A phenylalanine stands out from a beta sheet of the target, the iron-only hydrogenase system regulator from Bacillota. Aliphatic side chains extend this nonpolar surface, and charged loops border it.

Target sequence: MEKELNIVGILVDNRPEYAPEVQRVITDFGRCILGRFGIPDPGDRDGLITLVMECDEETRRQMIKRLEDIPGLSLNHMHISRSH

The starting design is a 65-residue minibinder that lays its first two helices against the sheet.

Starting sequence: SWTWAEIYMPAMKRFAEAAIEYKKQGNTKKMNLYIRAIKRMADSHPDDEDMKKLYDDLMKRIENA

Here is the predicted structure of the unmutated complex.
Amino acid sequence: MEKELNIVGILVDNRPEYAPEVQRVITDFGRCILGRFGIPDPGDRDGLITLVMECDEETRRQMIKRLEDIPGLSLNHMHISRSH
Amino acid sequence: SWTWAEIYMPAMKRFAEAAIEYKKQGNTKKMNLYIRAIKRMADSHPDDEDMKKLYDDLMKRIENA
Repeated sequence: MEKELNIVGILVDNRPEYAPEVQRVITDFGRCILGRFGIPDPGDRDGLITLVMECDEETRRQMIKRLEDIPGLSLNHMHISRSH
Repeated sequence: SWTWAEIYMPAMKRFAEAAIEYKKQGNTKKMNLYIRAIKRMADSHPDDEDMKKLYDDLMKRIENA
């Protein structure tokens, strides 16, 4: 299947509780991740992780499904299309 | 090949929509997490005038929401 470029925003409530599961998913799909950055709220347990991914649609769906199974996450993801 | 501007500019727009939604819910903490992510993307290419203009426009849209 053809590879696609996607942005995935992962808002994590109470990072110490759920971040290890999130990291396990990120590690399992690491071959698809071109870029990663996290922005914790200072003095707070919440955070937003941003991933730039290049993978086929099936792999993306699998990763999203794994993330959706983790409580305390809010996902925001989009396909990136090339402009003319 | 992709440029980072081609990746980040659509992402900045999508994240601004999320920031606006959290603002409408009164959740300024989560709104600010998205604003900082937008700023991080813009700051990764500080000499790109299109990204700078987009950043300024998105901040105005969030403020006015």

All structures and binding effects described here are predicted by computation, and none was measured in a laboratory. Each variant is compared with the parent sequence, meaning the best design up to that point.

## Variant 1

What happens with serine in place of the binder's Ala37?

Prediction: The modelled interaction gets much weaker, and the parent sequence stays. Alanine only grazes the target's Phe37, Ile39, Leu48 and Thr50, yet with serine the binder cannot be placed reliably. A hydroxyl may be costly to bury in these largely nonpolar surroundings.

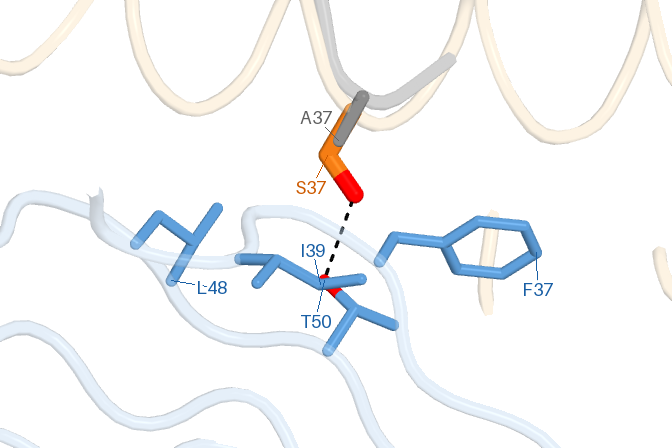
Serine (orange) in place of Ala37 (gray), with target residues Phe37, Ile39, Leu48 and Thr50 (blue). Here and below, any dashes link polar atoms that lie close in one sampled model; the text counts only contacts that most of the models share.

## Variant 2

How does phenylalanine in place of the binder's Tyr8 fare?

Prediction: It comes out behind in the prediction and is dropped. Tyrosine brushes the target's Phe37 and Val52, while phenylalanine, lacking the hydroxyl, rests more fully against Phe37. These contacts do not explain the loss.

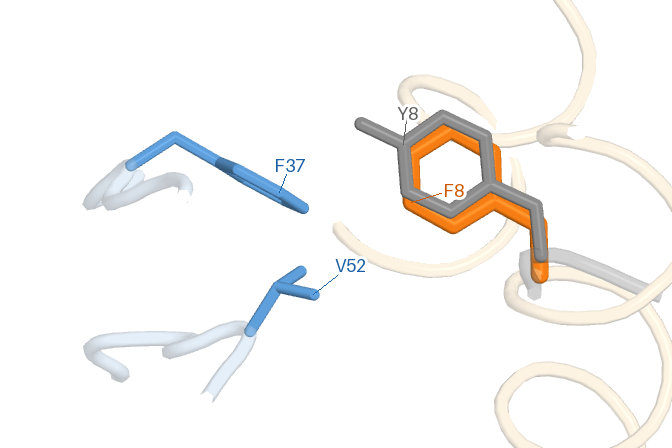
Phenylalanine in place of Tyr8, with the target's Phe37 and Val52.

## Variant 3

Suppose the binder has isoleucine in place of Ala11, tyrosine in place of Phe15 and phenylalanine in place of Met41. What follows?

Prediction: The set is predicted to stabilize the complex and becomes the parent sequence. Binder positions 11 and 41 keep their respective target partners, Ile7 and Phe37, and both now reach Thr50. The new tyrosine trades the target's Ile7 for Leu48 and hydrogen-bonds to Thr50. Fuller packing around that threonine, with a partner for its hydroxyl, plausibly outweighs contacts lost elsewhere, though no single replacement can be credited.

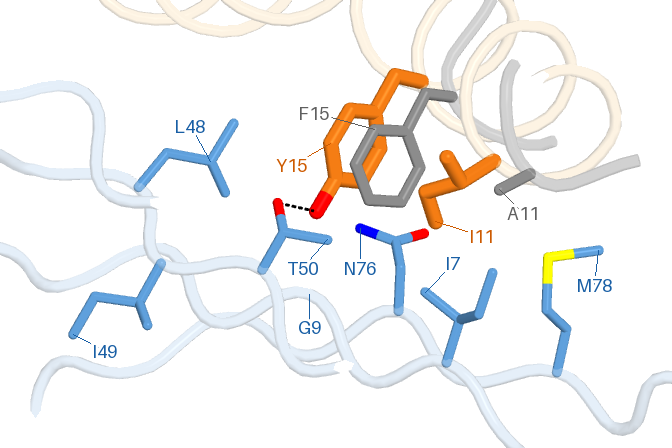
Tyrosine in place of Phe15 and isoleucine in place of Ala11, with target residues including Ile7, Gly9, Leu48 and Thr50.

## Variant 4

What if the binder carries glutamine in place of Ser1, methionine in place of Tyr8, leucine in place of Lys30 and asparagine in place of Leu33?

Prediction: The predicted effect is negative, so none is kept. Binder positions 1 and 8 hold their contacts, and position 33 shifts from the target's Asp46 to Leu11. Leucine still touches the target's Asp13 but cannot form lysine's salt bridge, and binder Arg36 loses its bridge to Asp41. The lost charge pairing may be responsible.

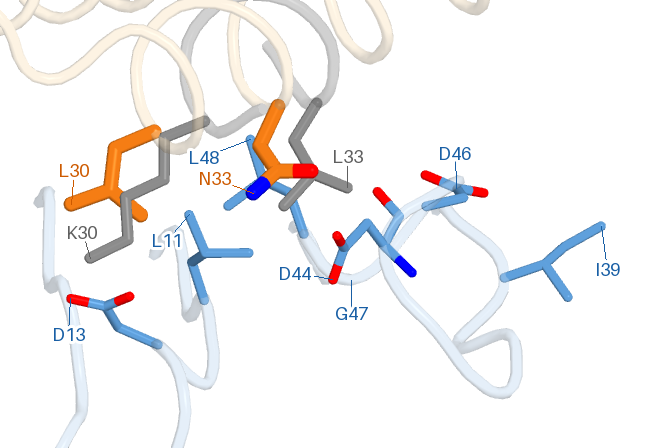
Asparagine in place of Leu33 and leucine in place of Lys30, with target residues including Leu11, Asp13 and Asp46.

## Variant 5

What does tryptophan in place of the binder's Phe41 do?

Prediction: The modelled interaction gets stronger, and Trp41 joins the parent sequence. Both rings lie against the target's Phe37 and Thr50, but binder Trp4 now also meets Phe37 and Val52. The larger indole probably fills out an aromatic cluster around Phe37.

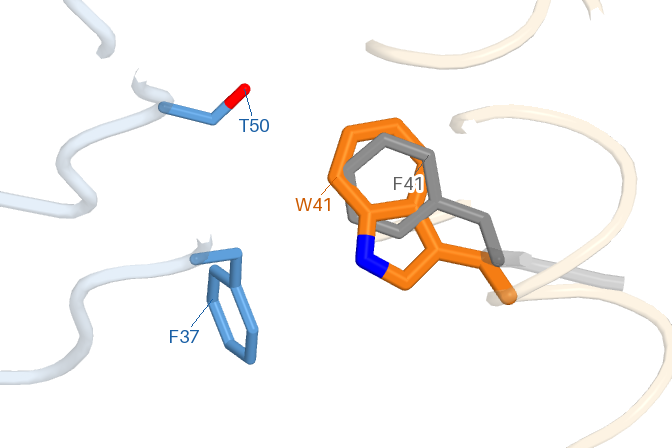
Tryptophan in place of Phe41, with the target's Phe37 and Thr50.

## Variant 6

How does the binder respond to phenylalanine in place of Trp2?

Prediction: This replacement is predicted to destabilize the complex, leaving the parent sequence unchanged. Either ring contacts the target's Leu5, Ile80, Ser81 and Arg82. Elsewhere, packing grows around the target's Met78, while binder Trp4 leaves Val52 and Trp41 leaves Phe37. The cost may lie in how the whole binder settles.

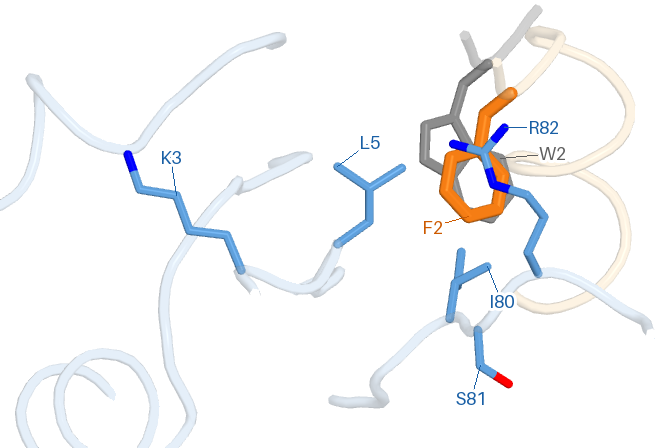
Phenylalanine in place of Trp2, with the target's Lys3, Leu5, Ile80, Ser81 and Arg82.

## Variant 7

What comes of a binder with isoleucine in place of Tyr15, phenylalanine in place of Tyr34 and isoleucine in place of Arg36?

Prediction: It falls far behind in the prediction and is set aside. No dependable bound arrangement emerges. In the parent sequence, Tyr15 hydrogen-bonds to the target's Thr50, Tyr34 covers Leu11 and Leu48, and Arg36 engages Asp41 and the Pro40 backbone. Isoleucine side chains cannot make those polar links, which may contribute.

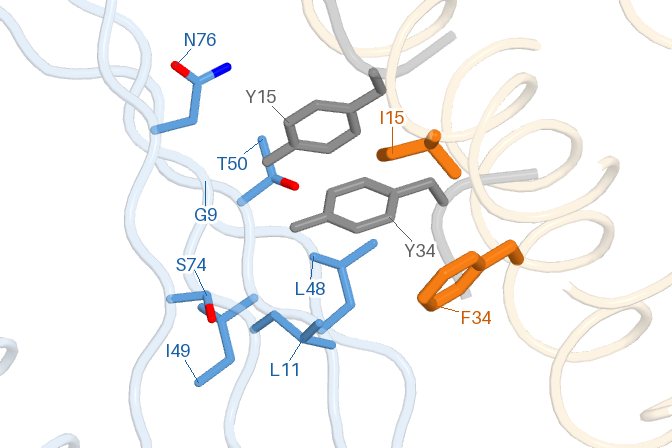
Isoleucine in place of Tyr15 and phenylalanine in place of Tyr34, with target residues including Leu11, Leu48 and Thr50.

## Variant 8

Give the binder phenylalanine in place of Trp2, valine in place of Pro10, arginine in place of Lys29 and phenylalanine in place of Tyr34. What is the result?

Prediction: The predicted effect is positive, and all four enter the parent sequence. Each position keeps its target partners, while binder Trp4, Ile7 and Ile11 gain the target's Leu34, Ile80 and Met78, respectively. Removing a proline may let the first helix sit better, although this is not isolated. Since Phe2 alone is unfavorable, the other replacements apparently offset or alter its effect.

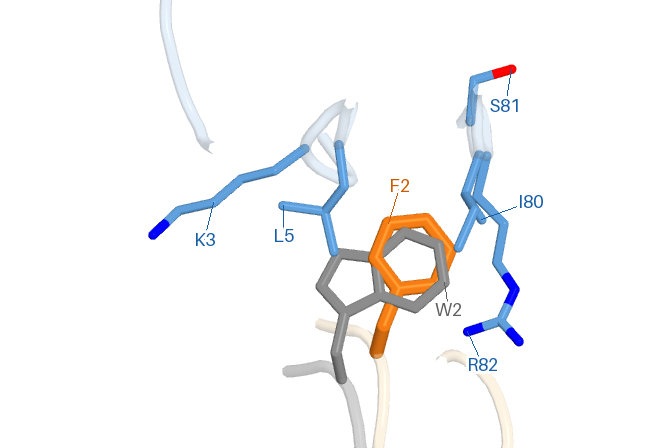
Phenylalanine in place of Trp2, with target residues including Leu5, Ile80 and Arg82.

## Variant 9

What about serine in place of Arg14, serine in place of Ala37 and asparagine in place of Asp56 in the binder?

Prediction: Together they are predicted to destabilize the complex greatly and are discarded. Binder Ser14 keeps a hydrogen bond to the target's Asn76 but no longer packs against it, and Ser37 loses alanine's contact with the target's Ile39. Binder position 56 makes no lasting contact either way, so the serines are the likelier causes.

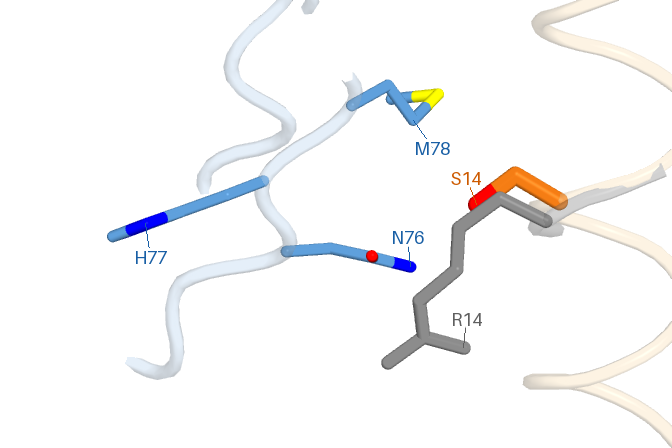
Serine in place of Arg14, with the target's Asn76, His77 and Met78.

## Variant 10

How does a binder fare with threonine in place of Ser1, leucine in place of Ile7, phenylalanine in place of Tyr8 and methionine in place of Arg14?

Prediction: The modelled interaction gets far weaker, and the parent sequence stands. Leucine retains the target's Leu5 but misses Val52 and Ile80, suggesting that side-chain branching matters. Methionine touches the target's Met78 and Ile7 but gives up the hydrogen bond to Asn76. Binder Glu6 also loses its salt bridge to Arg82, while contacts at binder positions 1 and 8 change little.

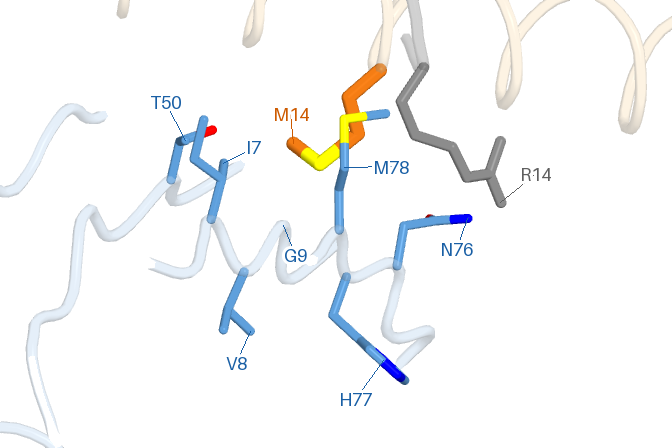
Methionine in place of Arg14, with target residues including Ile7, Asn76 and Met78.

## Variant 11

What if the binder takes tryptophan in place of Phe2, phenylalanine in place of Tyr15, lysine in place of Arg29 and tryptophan in place of Phe34?

Prediction: A strongly negative predicted effect rules this variant out. Its position on the target is uncertain. Trp2 and Lys29 are tolerated in earlier binders, so suspicion falls on losing Tyr15's hydrogen bond to the target's Thr50, or on crowding the target's Leu11 and Leu48 with a larger ring.

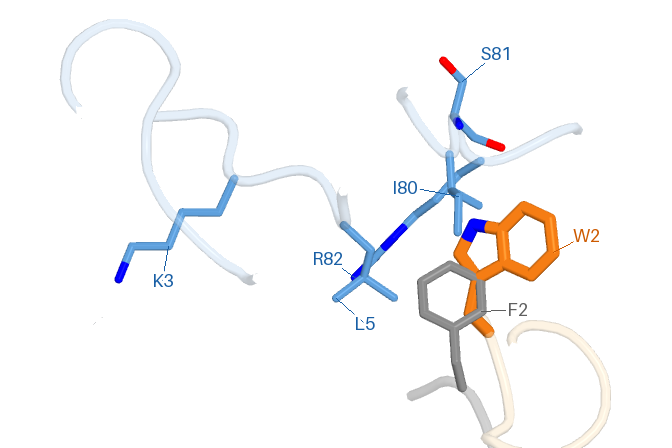
Tryptophan in place of Phe2, with target residues including Leu5, Ile80 and Arg82.

## Variant 12

What does serine in place of the binder's Arg14 do alone?

Prediction: It makes the modelled interaction much weaker, so arginine stays. Serine still hydrogen-bonds to the target's Asn76 and touches Met78, but packing against Asn76 disappears. Binder Ile7 and Ile11 also lose Ile80 and Met78, respectively. Arginine's long side chain seems to supply more than a hydrogen bond, and its loss could be enough to explain variant 9.

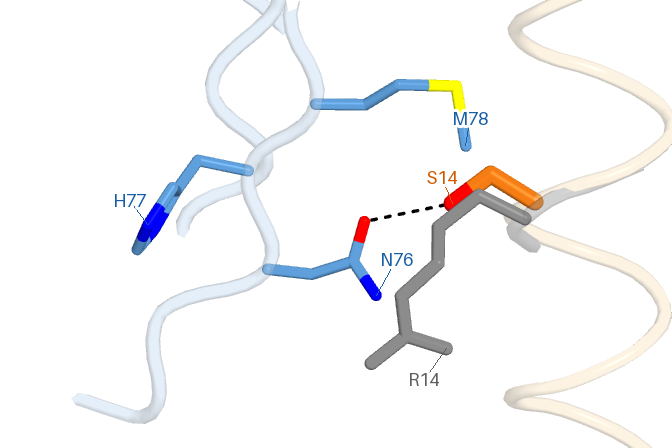
Serine in place of Arg14, beside the target's Asn76, His77 and Met78.

## Variant 13

Consider lysine in place of Glu6, asparagine in place of Lys30, isoleucine in place of Ala37 and tyrosine in place of Trp41. How does this binder compare?

Prediction: It comes out far behind in the prediction and is not retained. The model finds no convincing way to seat it. Lysine puts a like charge near the target's Arg82, asparagine cannot form a salt bridge with Asp13, and isoleucine and tyrosine reshape the surface facing Ile39 and Phe37. Any of these could contribute.

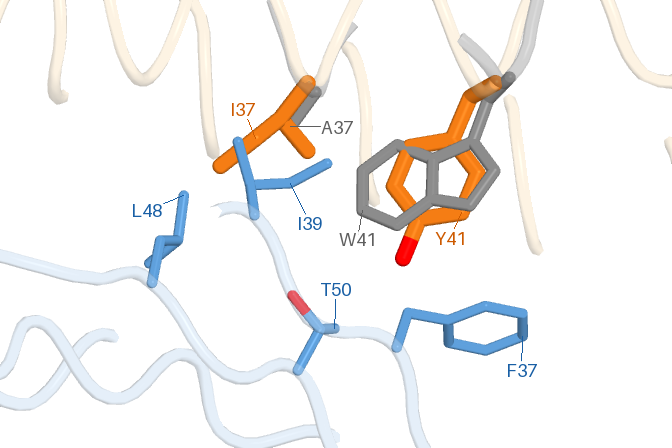
Tyrosine in place of Trp41 and isoleucine in place of Ala37, overlaid on the parent's pose, with the target's Phe37, Ile39, Leu48 and Thr50.

## Variant 14

What follows from alanine in place of Ile11, serine in place of Arg14 and methionine in place of Trp41 in the binder?

Prediction: Marked destabilization of the complex is predicted, and the parent sequence remains. Binder positions 11 and 41 both lose the target's Thr50, alanine also loses Met78, and serine no longer engages Asn76. Thinner packing probably hurts, but Ser14 is already very costly alone.

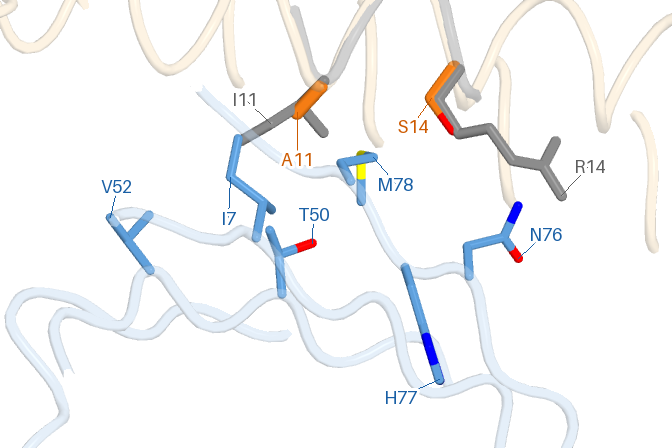
Alanine in place of Ile11 and serine in place of Arg14, with target residues including Ile7, Thr50, Asn76 and Met78.

## Variant 15

How does the binder respond to histidine in place of Phe2, methionine in place of Ile7 and methionine in place of Arg40?

Prediction: The modelled interaction weakens sharply, and nothing carries forward. In the parent sequence, Phe2 and Ile7 cover the target's Leu5 and Ile80, and Arg40 hydrogen-bonds to the Gly38 backbone. A more polar ring, a more flexible chain or the missing donor could each matter, but there is no trustworthy complex to inspect.

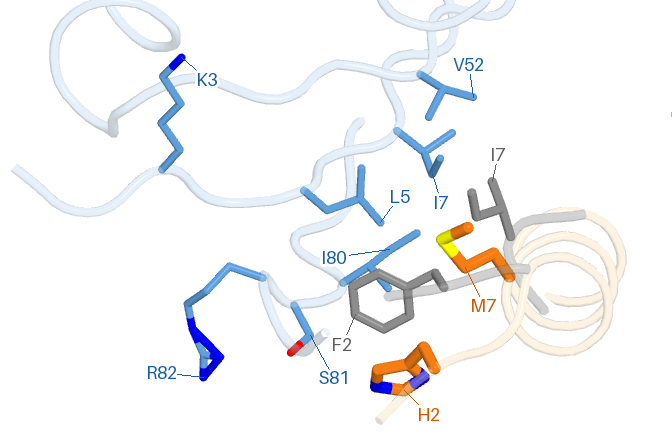
Histidine in place of Phe2 and methionine in place of Ile7, with target residues including Leu5, Val52 and Ile80.

## Variant 16

What happens to a binder with valine in place of Ile11, serine in place of Arg14, tyrosine in place of Phe34 and glutamine in place of Arg40?

Prediction: The predicted effect is large and negative, so the parent sequence is kept. Valine and tyrosine preserve their positions' contacts. Serine loses the target's Asn76, and glutamine lacks arginine's hydrogen bond to the Gly38 backbone. Ser14 may again account for much of the loss.

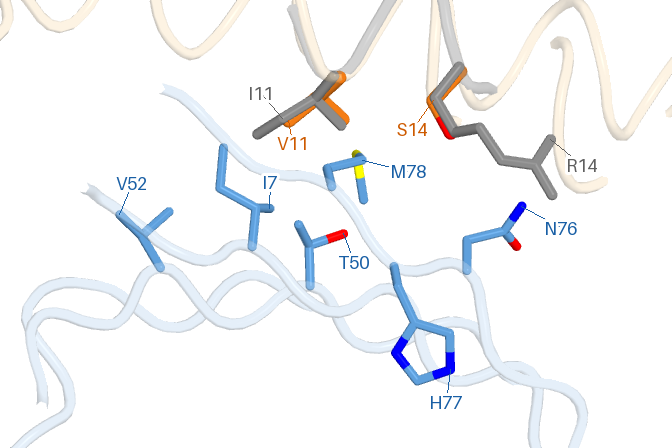
Valine in place of Ile11 and serine in place of Arg14, with target residues including Thr50, Asn76 and Met78.

## What the target wants

The best design overall is variant 8, which includes the replacements from variants 3 and 5. It comes out far ahead of the start in the prediction, with a confidently modelled interface.

Final sequence: SFTWAEIYMVIMKRYAEAAIEYKKQGNTRKMNLFIRAIKRWADSHPDDEDMKKLYDDLMKRIENA

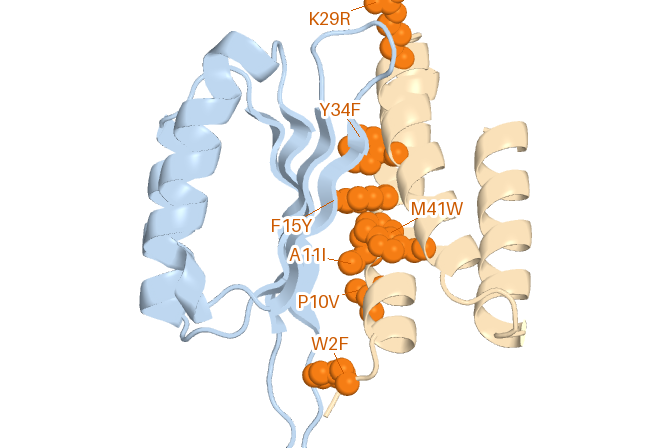
The final complex, with the target pale blue, the binder pale orange and side chains that differ from the start as orange spheres.

The predictions favor generous nonpolar packing around the target's Phe37 and Thr50. Tryptophan at binder position 41 and tyrosine at 8 each outperform phenylalanine. Binder Ile11 and the hydrogen-bonding Tyr15 also appear suitable, though they are tested only alongside other replacements. Farther out, binder Phe2 and Ile7 cover the target's Leu5 and Ile80, and binder Phe34 covers Leu11 and Leu48. Binder position 14 favors a long arginine across the target's Asn76 and Met78, while position 37 favors a small, nonpolar alanine.

At the rim, the favored design pairs binder Glu6, Arg29 and Lys30 with the target's Arg82, Asp44 and Asp13, respectively, and offers Arg36 and Arg40 to the target's backbone. The predictions argue most clearly against serine at binder position 14 or 37 and, more tentatively, against removing the rim charges or the Tyr15 hydroxyl.